A binder for this site on an alphaproteobacterial acyl-CoA thioesterase faces a mixed chemical problem. Strands bearing greasy side chains lie beside loops containing glycine, arginine and lysine, so a partner has to cover nonpolar surface while accommodating positive charges and backbone groups that would otherwise bond to water.

Target sequence: MKKTAHDPASLVRPEYYRIWARDHVRFADMDMFGHCNNKAFATFFEEGRIAFAEACGMALDPGEMGRAMIRNSISYRAEMFLGDEVRIGVALLEMGRGFITLGSALFCGDVCTATEEAVLAFFDRSTKRMCPLPASLRAKLESML

The starting binder is a 63-residue miniprotein with a helix and four strands: MLVEIVVRKVGEDEYEVSLYINGEFIASMELTKKELLDEKDFIGVYIDENDDDPNHVYVHYVN

Structure prediction before any mutation:
Amino acid sequence: MKKTAHDPASLVRPEYYRIWARDHVRFADMDMFGHCNNKAFATFFEEGRIAFAEACGMALDPGEMGRAMIRNSISYRAEMFLGDEVRIGVALLEMGRGFITLGSALFCGDVCTATEEAVLAFFDRSTKRMCPLPASLRAKLESML
Amino acid sequence: MLVEIVVRKVGEDEYEVSLYINGEFIASMELTKKELLDEKDFIGVYIDENDDDPNHVYVHYVN
């Protein structure tokens, strides 16, 4: 169960994902060599995390429950170009006490252009406790594994 | 953004895991050794099962 989502080969397949965001490569995303800047790839992955939060019912306003990405790893697989439509797939790979690992991939057409594994930590801002996810959120996340 | 995770032994089978972002204390939790080993992949650090050093510090950078 817990290791099926960590296979990097699984991350490049669009059928692996159920949560999606869409975006496109803008002029501001381009480097001087005519390719999408690596920095912009991170921005696309962030859009995916926003879509994931919405799918889970997590408030976009941090409120009392804080969250932070504590690490990530991006694998760059293909270039993207001005005006490309980008689909961002996001999947829950693993869930711990107060951490989750998300896997994500960017697609232009049928091509996976990058993948990301990111770890998020959760905490209660008022108590400054790293916390177990609330029971309703945990149940929702478990249904996604 | 500088993310620091500090693991400190605070009792016989009790470890405090603290999260700092850009030097600011954000939050902590307390784990048994077994629980700490279960979380090590999320934390992203090597944990020597025979190491009793109470002041281990593990640091990550997030761009």
């Amino acid at each position: 169960m817990k290791k099926t989502a960590h296979d990097p080969a699984s991350l490049v397949r669009p059928e692996y994902y159920r949560i999606w965001a869409r975006d496109h490569v803008r002029f501001a995303d381009m480097d001087m060599f005519g390719h999408c800047n690596n920095k912009a790839f991170a921005t696309f992955f962030e859009e995916g995390r926003i879509a994931f939060a919405e799918a889970c019912g997590m408030a976009l306003d941090p409120g009392e429950m804080g969250r932070a990405m504590i690490r990530n790893s991006i694998s760059y697989r293909a270039e993207m170009f001005l005006g490309d439509e980008v689909r961002i797939g996001v999947a829950l790979l693993e869930m711990g006490r107060g951490f989750i690992t998300l896997g994500s991939a960017l697609f232009c057409g049928d091509v996976c252009t990058a993948t990301e594994e990111a770890v998020l930590a959760f905490f209660d801002r008022s108590t400054k406790r790293m916390c177990p996810l609330p029971a309703s959120l945990r149940a929702k996340l478990e249904s996604m594994l | 953004m500088l993310v620091e995770i500090v693991v400190r032994k605070v009792g016989e089978d009790e470890y405090e895991v603290s999260l700092y972002i850009n030097g600011e204390f954000i939050a902590s939790m307390e784990l048994t050794k077994k629980e700490l080993l279960d979380e090590k992949d999320f934390i992203g650090v090597y944990i020597d099962e025979n190491d009793d050093d109470p002041n281990h510090v593990y640091v990550h950078y997030v761009n």

Every structure and outcome here is a computed prediction, and none has been tested in the laboratory. All mutations are in the binder, and each mutant is made from, and compared with, the running best.

## Mutant 1: helix charges

What happens when p.Glu35Lys + p.Glu39Ala replaces two acids in the helix?

Result: The mutant ranks far lower and has no reliable placement on the target. Binder Glu35 originally forms a salt bridge with target Arg97, while Glu39 hydrogen-bonds to that arginine's backbone. Lysine probably brings repulsion and alanine cannot make the side-chain bond, though their separate costs are unknown. The starting design stays.

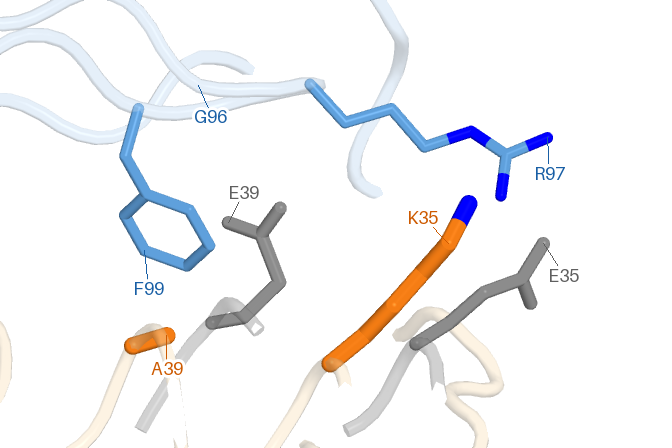
Glu35Lys and Glu39Ala near target Gly96, Arg97 and Phe99, with old side chains gray, new ones orange and target residues blue, as in all close-ups. Throughout, dashed lines are the polar contacts of just the one model drawn; the text goes by what most predictions agree on, which may be fewer bonds.

## Mutant 2: positions 42 and 43

How does the helix take the added polarity of p.Phe42Tyr + p.Ile43Asp?

Result: The calculation disfavors it, and its pose is uncertain. Binder Phe42 nestles among target Glu94, Met95, Gly96, Phe99, Ile100 and Val119, while Ile43 grazes Arg71 and Phe99. Burying a hydroxyl or a carboxylate in these largely nonpolar surroundings may be costly. Neither mutation is kept.

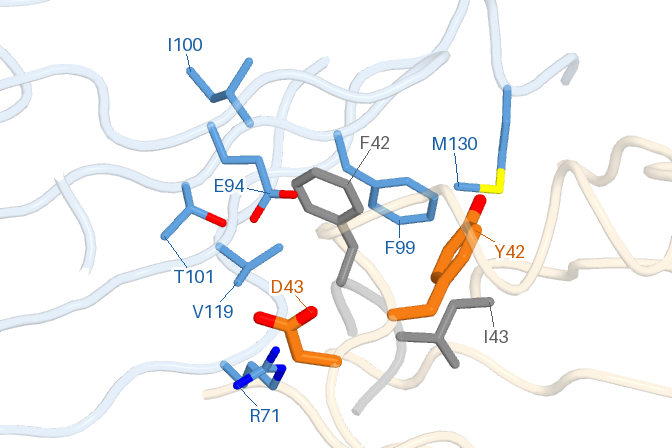
Phe42Tyr and Ile43Asp laid onto the earlier pose, near target Arg71, Glu94, Phe99 and Val119.

## Mutant 3: strands 2 and 3

Is p.Val17Asn + p.Phe25Leu a useful change to the sheet?

Result: It is far inferior by the score, with no dependable docking. Binder Phe25 rests against target Lys128, and Val17 only brushes Met130. Leucine offers the lysine no aromatic face, and asparagine suits a strand less well than valine, so either packing or folding could suffer. Both are dropped.

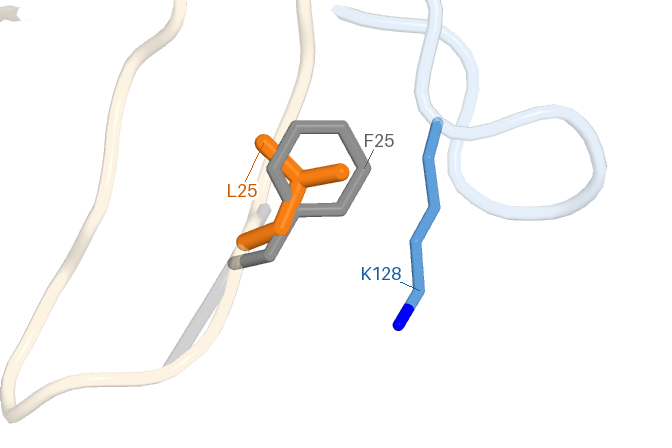
Phe25Leu beside target Lys128.

## Mutant 4: position 59

What does p.Val59Thr do in strand 4?

Result: It ranks higher and becomes the running best. Threonine keeps valine's branched shape while adding a hydroxyl, but neither holds a lasting contact with the target. Elsewhere, binder Leu19 trades target Phe123 for Ile70. The contacts do not clearly explain the gain.

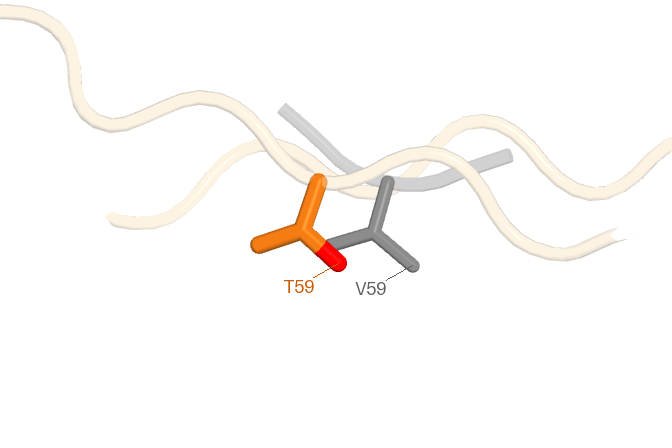
Val59Thr, with no target residue near enough to draw.

## Mutant 5: positions 42 and 60

How does p.Phe42Val + p.His60Phe fare, removing a ring from the helix and changing another in strand 4?

Result: The calculation favors it, and both mutations are carried forward. Binder Val42 touches less of the target than phenylalanine does, retaining Glu94, Phe99 and Ile100, and its backbone hydrogen bond moves from target Arg71 to Thr101. Binder Phe60 gives up histidine's contact with Arg71.

Meanwhile, binder Ile5 reaches target Phe99, and binder Met29 reaches Arg97 and Gly98. A smaller residue at 42 may let the binder settle differently, but neither mutation can claim the gain alone.

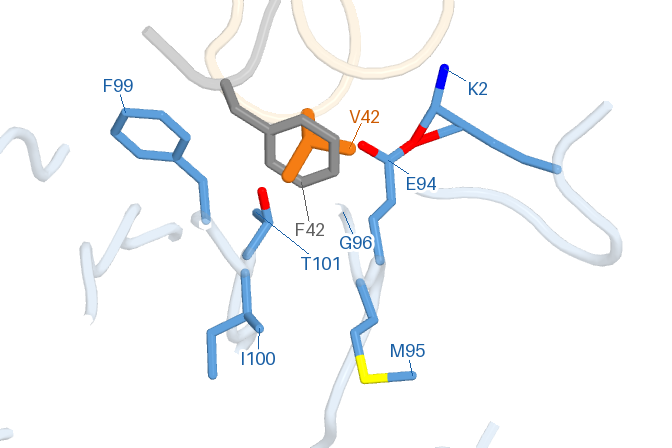
Phe42Val among target Glu94, Phe99, Ile100 and Thr101.

## Mutant 6: strands 1 and 4

What follows from p.Ile5Arg + p.Val62Ile, which enlarges two side chains in the sheet?

Result: The pair is predicted to be very harmful, leaving the complex poorly defined. Binder Ile5 lies against target Phe99, and Val62 skims Ile70 and Arg71. A long, charged arginine in that greasy spot is the likelier culprit, although the extra bulk at 62 may contribute. The pair is discarded.

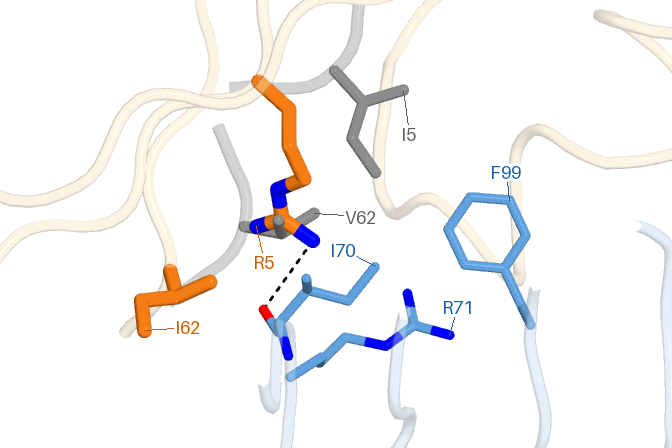
Ile5Arg and Val62Ile near target Ile70, Arg71 and Phe99.

## Mutant 7: positions 1 and 39

What is the effect of p.Met1Glu + p.Glu39Gln, adding an acid to strand 1 and removing one from the helix?

Result: It ranks much worse and is set aside. In the running best, binder Glu39 hydrogen-bonds to the backbone of target Arg97, Gly98 and Phe99. Glutamine keeps only the Arg97 bond, plausibly because its amide replaces an accepting oxygen with a donor. Binder Val42 also loses its bond to target Thr101. Position 1 gives up just a faint touch on target Met69, which points suspicion toward position 39.

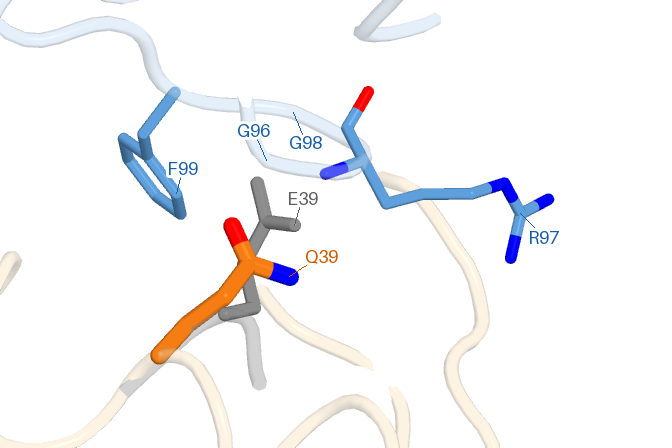
Glu39Gln at the target stretch from Gly96 to Phe99.

## Mutant 8: positions 34 and 39

How does the helix respond to p.Lys34Glu + p.Glu39Asp?

Result: The calculation strongly disfavors it, so the running best stands. Binder Asp39 keeps the charge and still bonds to the backbone of target Arg97, but misses Gly98 and Phe99. Being a carbon shorter, it probably cannot reach as far into the loop. Position 34 makes no persistent target contact in either form, though an indirect cost is possible.

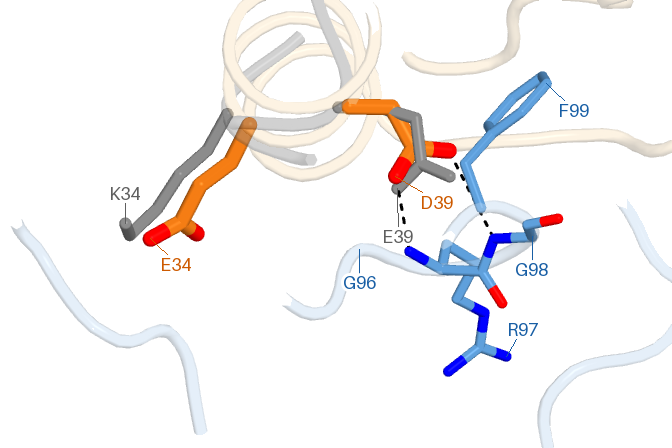
Glu39Asp and Lys34Glu, with target Gly96, Arg97, Gly98 and Phe99.

## Mutant 9: positions 5 and 53

What comes of p.Ile5Val + p.Asp53Asn, trimming strand 1 and neutralizing a loop residue?

Result: The mutant is superior by the score and becomes the running best. Binder Val5 leaves target Phe99 and only grazes Ile70. However, binder Val17 now meets Phe99, Leu19 regains Ile70, and Phe60 settles against Arg71, while Ala27 loses target Met130. Trimming position 5 may let its neighbors close in. Position 53 has no regular target contact, but its share cannot be separated.

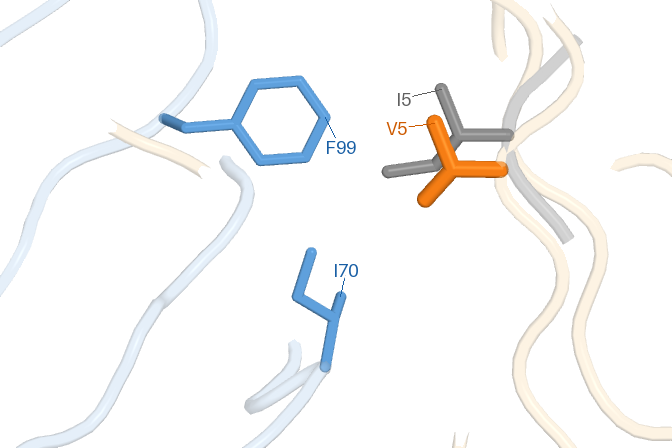
Ile5Val near target Ile70 and Phe99.

## Mutant 10: position 27

What does the single mutation p.Ala27Lys do in strand 3?

Result: It ranks far lower, with no trustworthy pose, and is not retained. Binder Ala27 fits against target Phe123, Lys128 and Arg129, right beside the backbone hydrogen bonds from binder Ser28 to target Lys128 and Met130. Lysine could crowd this junction, repel its positive residues, or both.

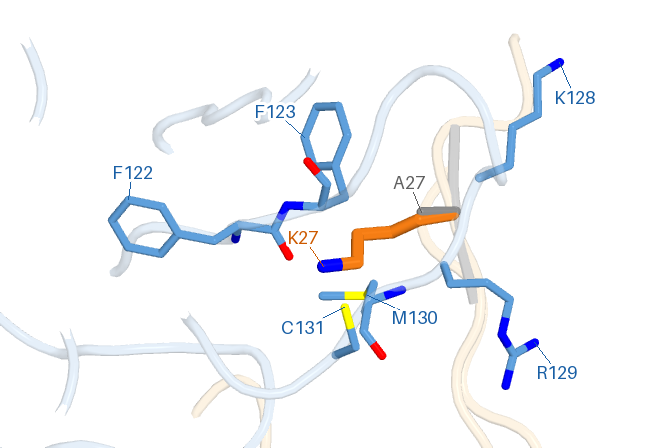
Ala27Lys laid onto the earlier pose, near target Phe123, Lys128, Arg129 and Met130.

## Mutant 11: positions 38 and 54

Does p.Asp38Glu + p.Pro54Ile, in the helix and a loop, change the ranking?

Result: It is predicted to be harmless but no real help, and is left behind. The longer binder Glu38 forms a salt bridge with target Arg97 that aspartate does not, while position 54 stays out of contact. The bridge may add little because binder Glu35 already pairs with that arginine.

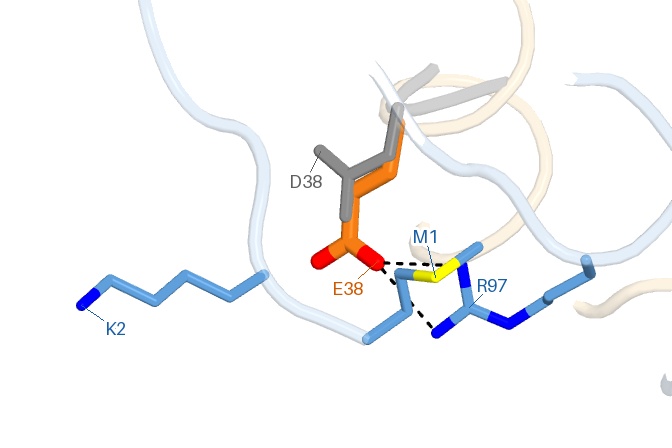
Asp38Glu with target Met1, Lys2 and Arg97.

## Mutant 12: position 27 again

How does an uncharged replacement, p.Ala27Ile, behave in strand 3?

Result: It is far inferior by the score and cannot be placed with confidence, so alanine stays. Isoleucine might seem a good partner for target Phe123, yet it fares poorly, as lysine does. The shared feature is bulk, suggesting that the space against target Phe123, Lys128 and Arg129 admits only a small side chain.

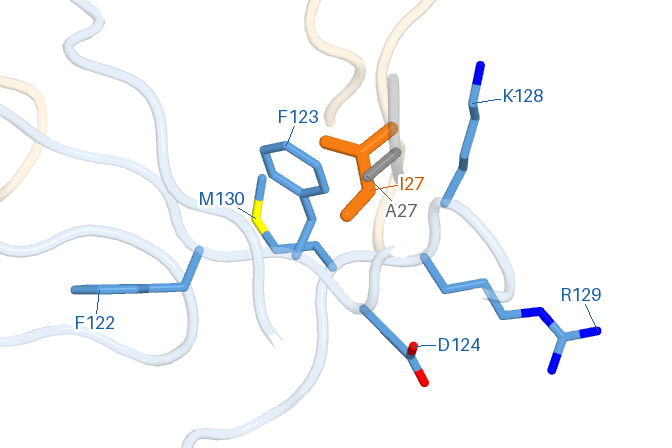
Ala27Ile near target Phe123, Lys128, Arg129 and Met130.

## Mutant 13: position 42

What happens when p.Val42Ser puts a small polar residue in the helix?

Result: It ranks worse, and valine is retained. Binder Ser42 adds hydrogen bonds to the backbone of target Met95 and Gly96 and keeps the Thr101 bond, but stops packing against Glu94 and Ile100. Binder Met29 and Leu31 also lose target Arg97. The new bonds apparently fail to repay the lost nonpolar contact.

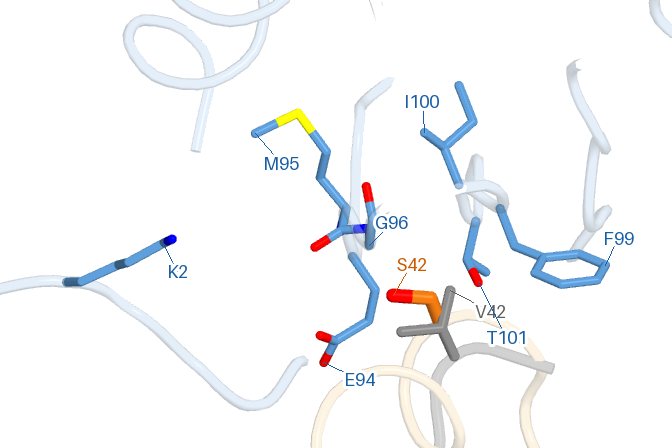
Val42Ser among target Glu94, Met95, Gly96, Phe99, Ile100 and Thr101.

## Mutant 14: positions 39 and 41

How does p.Glu39Asp + p.Asp41Ile fare in the helix?

Result: The calculation disfavors it heavily, and it goes no further. Binder Asp39 bonds only to the backbone of target Arg97 and no longer packs against the loop. Position 41 loses a marginal contact with target Glu94. Aspartate at 39 has now fared badly with different companion mutations, strengthening the inference that glutamate's length matters.

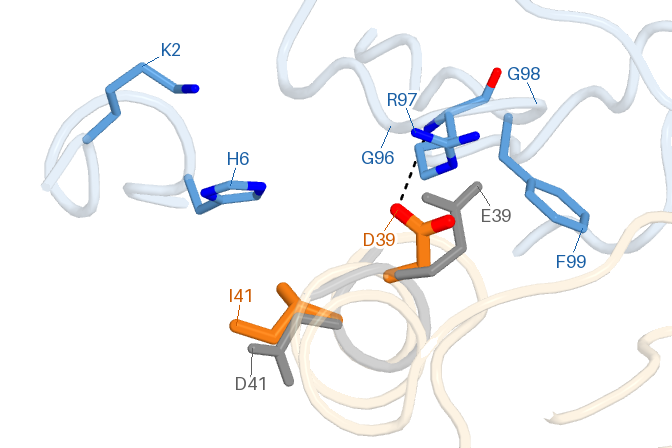
Glu39Asp and Asp41Ile, with target Lys2, His6 and Gly96 through Phe99.

## Mutant 15: positions 43 and 60

What does p.Ile43Ser + p.Phe60Leu do by shrinking residues in the helix and strand 4?

Result: It is predicted to be very harmful and is not adopted. Binder Ile43 packs against target Phe99 and bonds through its backbone to Arg71, which binder Phe60 also touches. Neither replacement maintains contact, and binder Val17 and Leu19 lose target Phe99 and Ile70, respectively. The nonpolar cluster seems to loosen, though the blame cannot be divided.

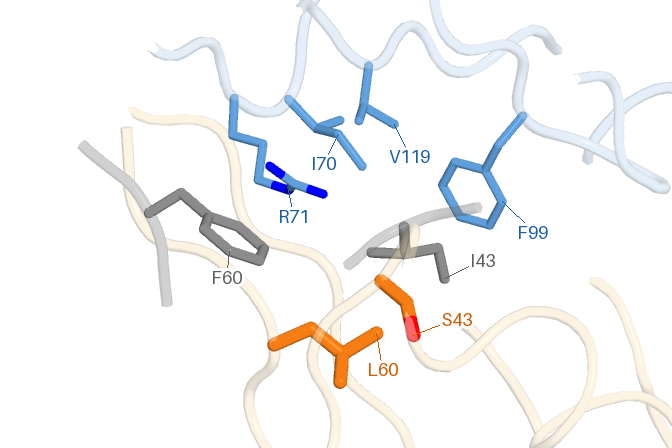
Ile43Ser and Phe60Leu near target Ile70, Arg71, Phe99 and Val119.

## Mutant 16: positions 4 and 38

What does p.Glu4Gln + p.Asp38Glu bring to strand 1 and the helix?

Result: It ranks about level, leaving the running best unchanged. Position 4 makes no stable target contact before or after. Binder Glu38 again pairs with target Arg97 without evident benefit, a reminder that an extra salt bridge need not improve a design.

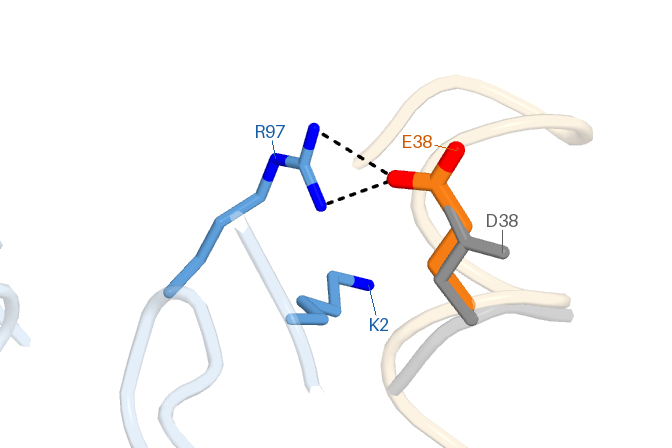
Asp38Glu near target Lys2 and Arg97.

## Mutant 17: positions 2 and 58

How does the sheet take p.Leu2Lys + p.Tyr58Phe?

Result: It is essentially equal by the score and is not carried forward. Neither position engages the target consistently, which may explain the tolerance, although binder Leu19 slips off target Ile70.

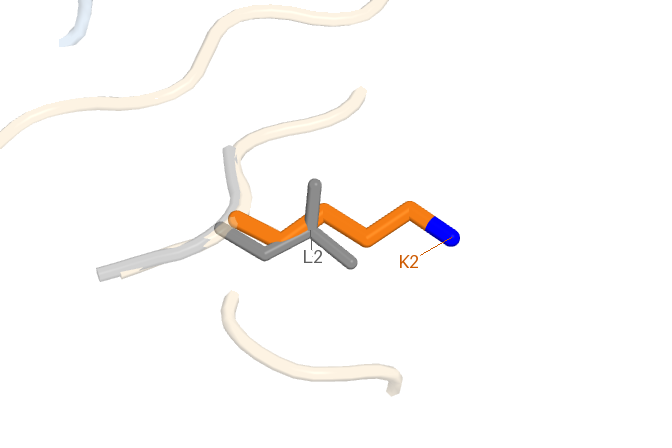
Leu2Lys, with no target residue within drawing range.

## The resulting design

The best design overall is mutant 9, carrying p.Ile5Val + p.Phe42Val + p.Asp53Asn + p.Val59Thr + p.His60Phe. It ranks far higher than the start, and its interface is predicted with confidence.

Final sequence: MLVEVVVRKVGEDEYEVSLYINGEFIASMELTKKELLDEKDVIGVYIDENDDNPNHVYTFYVN

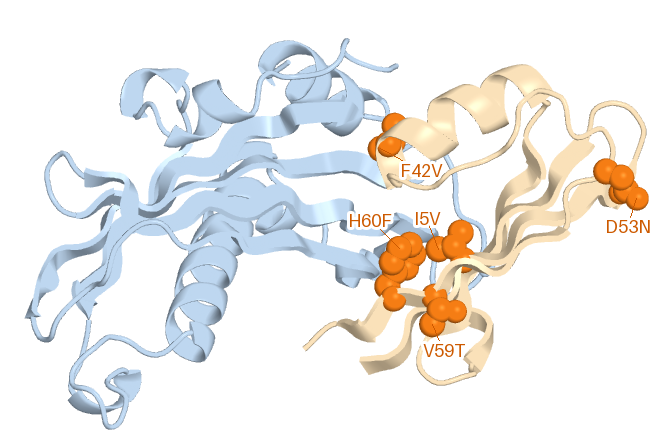
The whole final complex, with the target pale blue, the binder pale orange and side chains that differ from the start as orange spheres.

## What this target wants

At the target loop around Arg97, the predictions favor glutamate at binder position 39, whose length and carboxylate suit the backbone of Arg97, Gly98 and Phe99. Binder Glu35 supplies the salt bridge to Arg97, and another acid reaching it adds no clear benefit.

Around target Ile70, Arg71 and Phe99, they favor fitted nonpolar side chains: valine at binder positions 5, 17 and 42, together with Leu19, Met29, Ile43 and Phe60. Most of this evidence comes from paired mutations or contacts alone, but valine is directly preferred to serine at 42.

At target Phe123 and Lys128 to Met130, they favor a small Ala27 in the binder, next to the backbone bonds of Ser28, with Phe25 against Lys128. Thr59 is also favored, for reasons that remain unclear.

The predictions argue against bulk at binder position 27, a shortened or neutralized side chain at 39, and polar or charged groups within the nonpolar cluster, even when they bring new hydrogen bonds.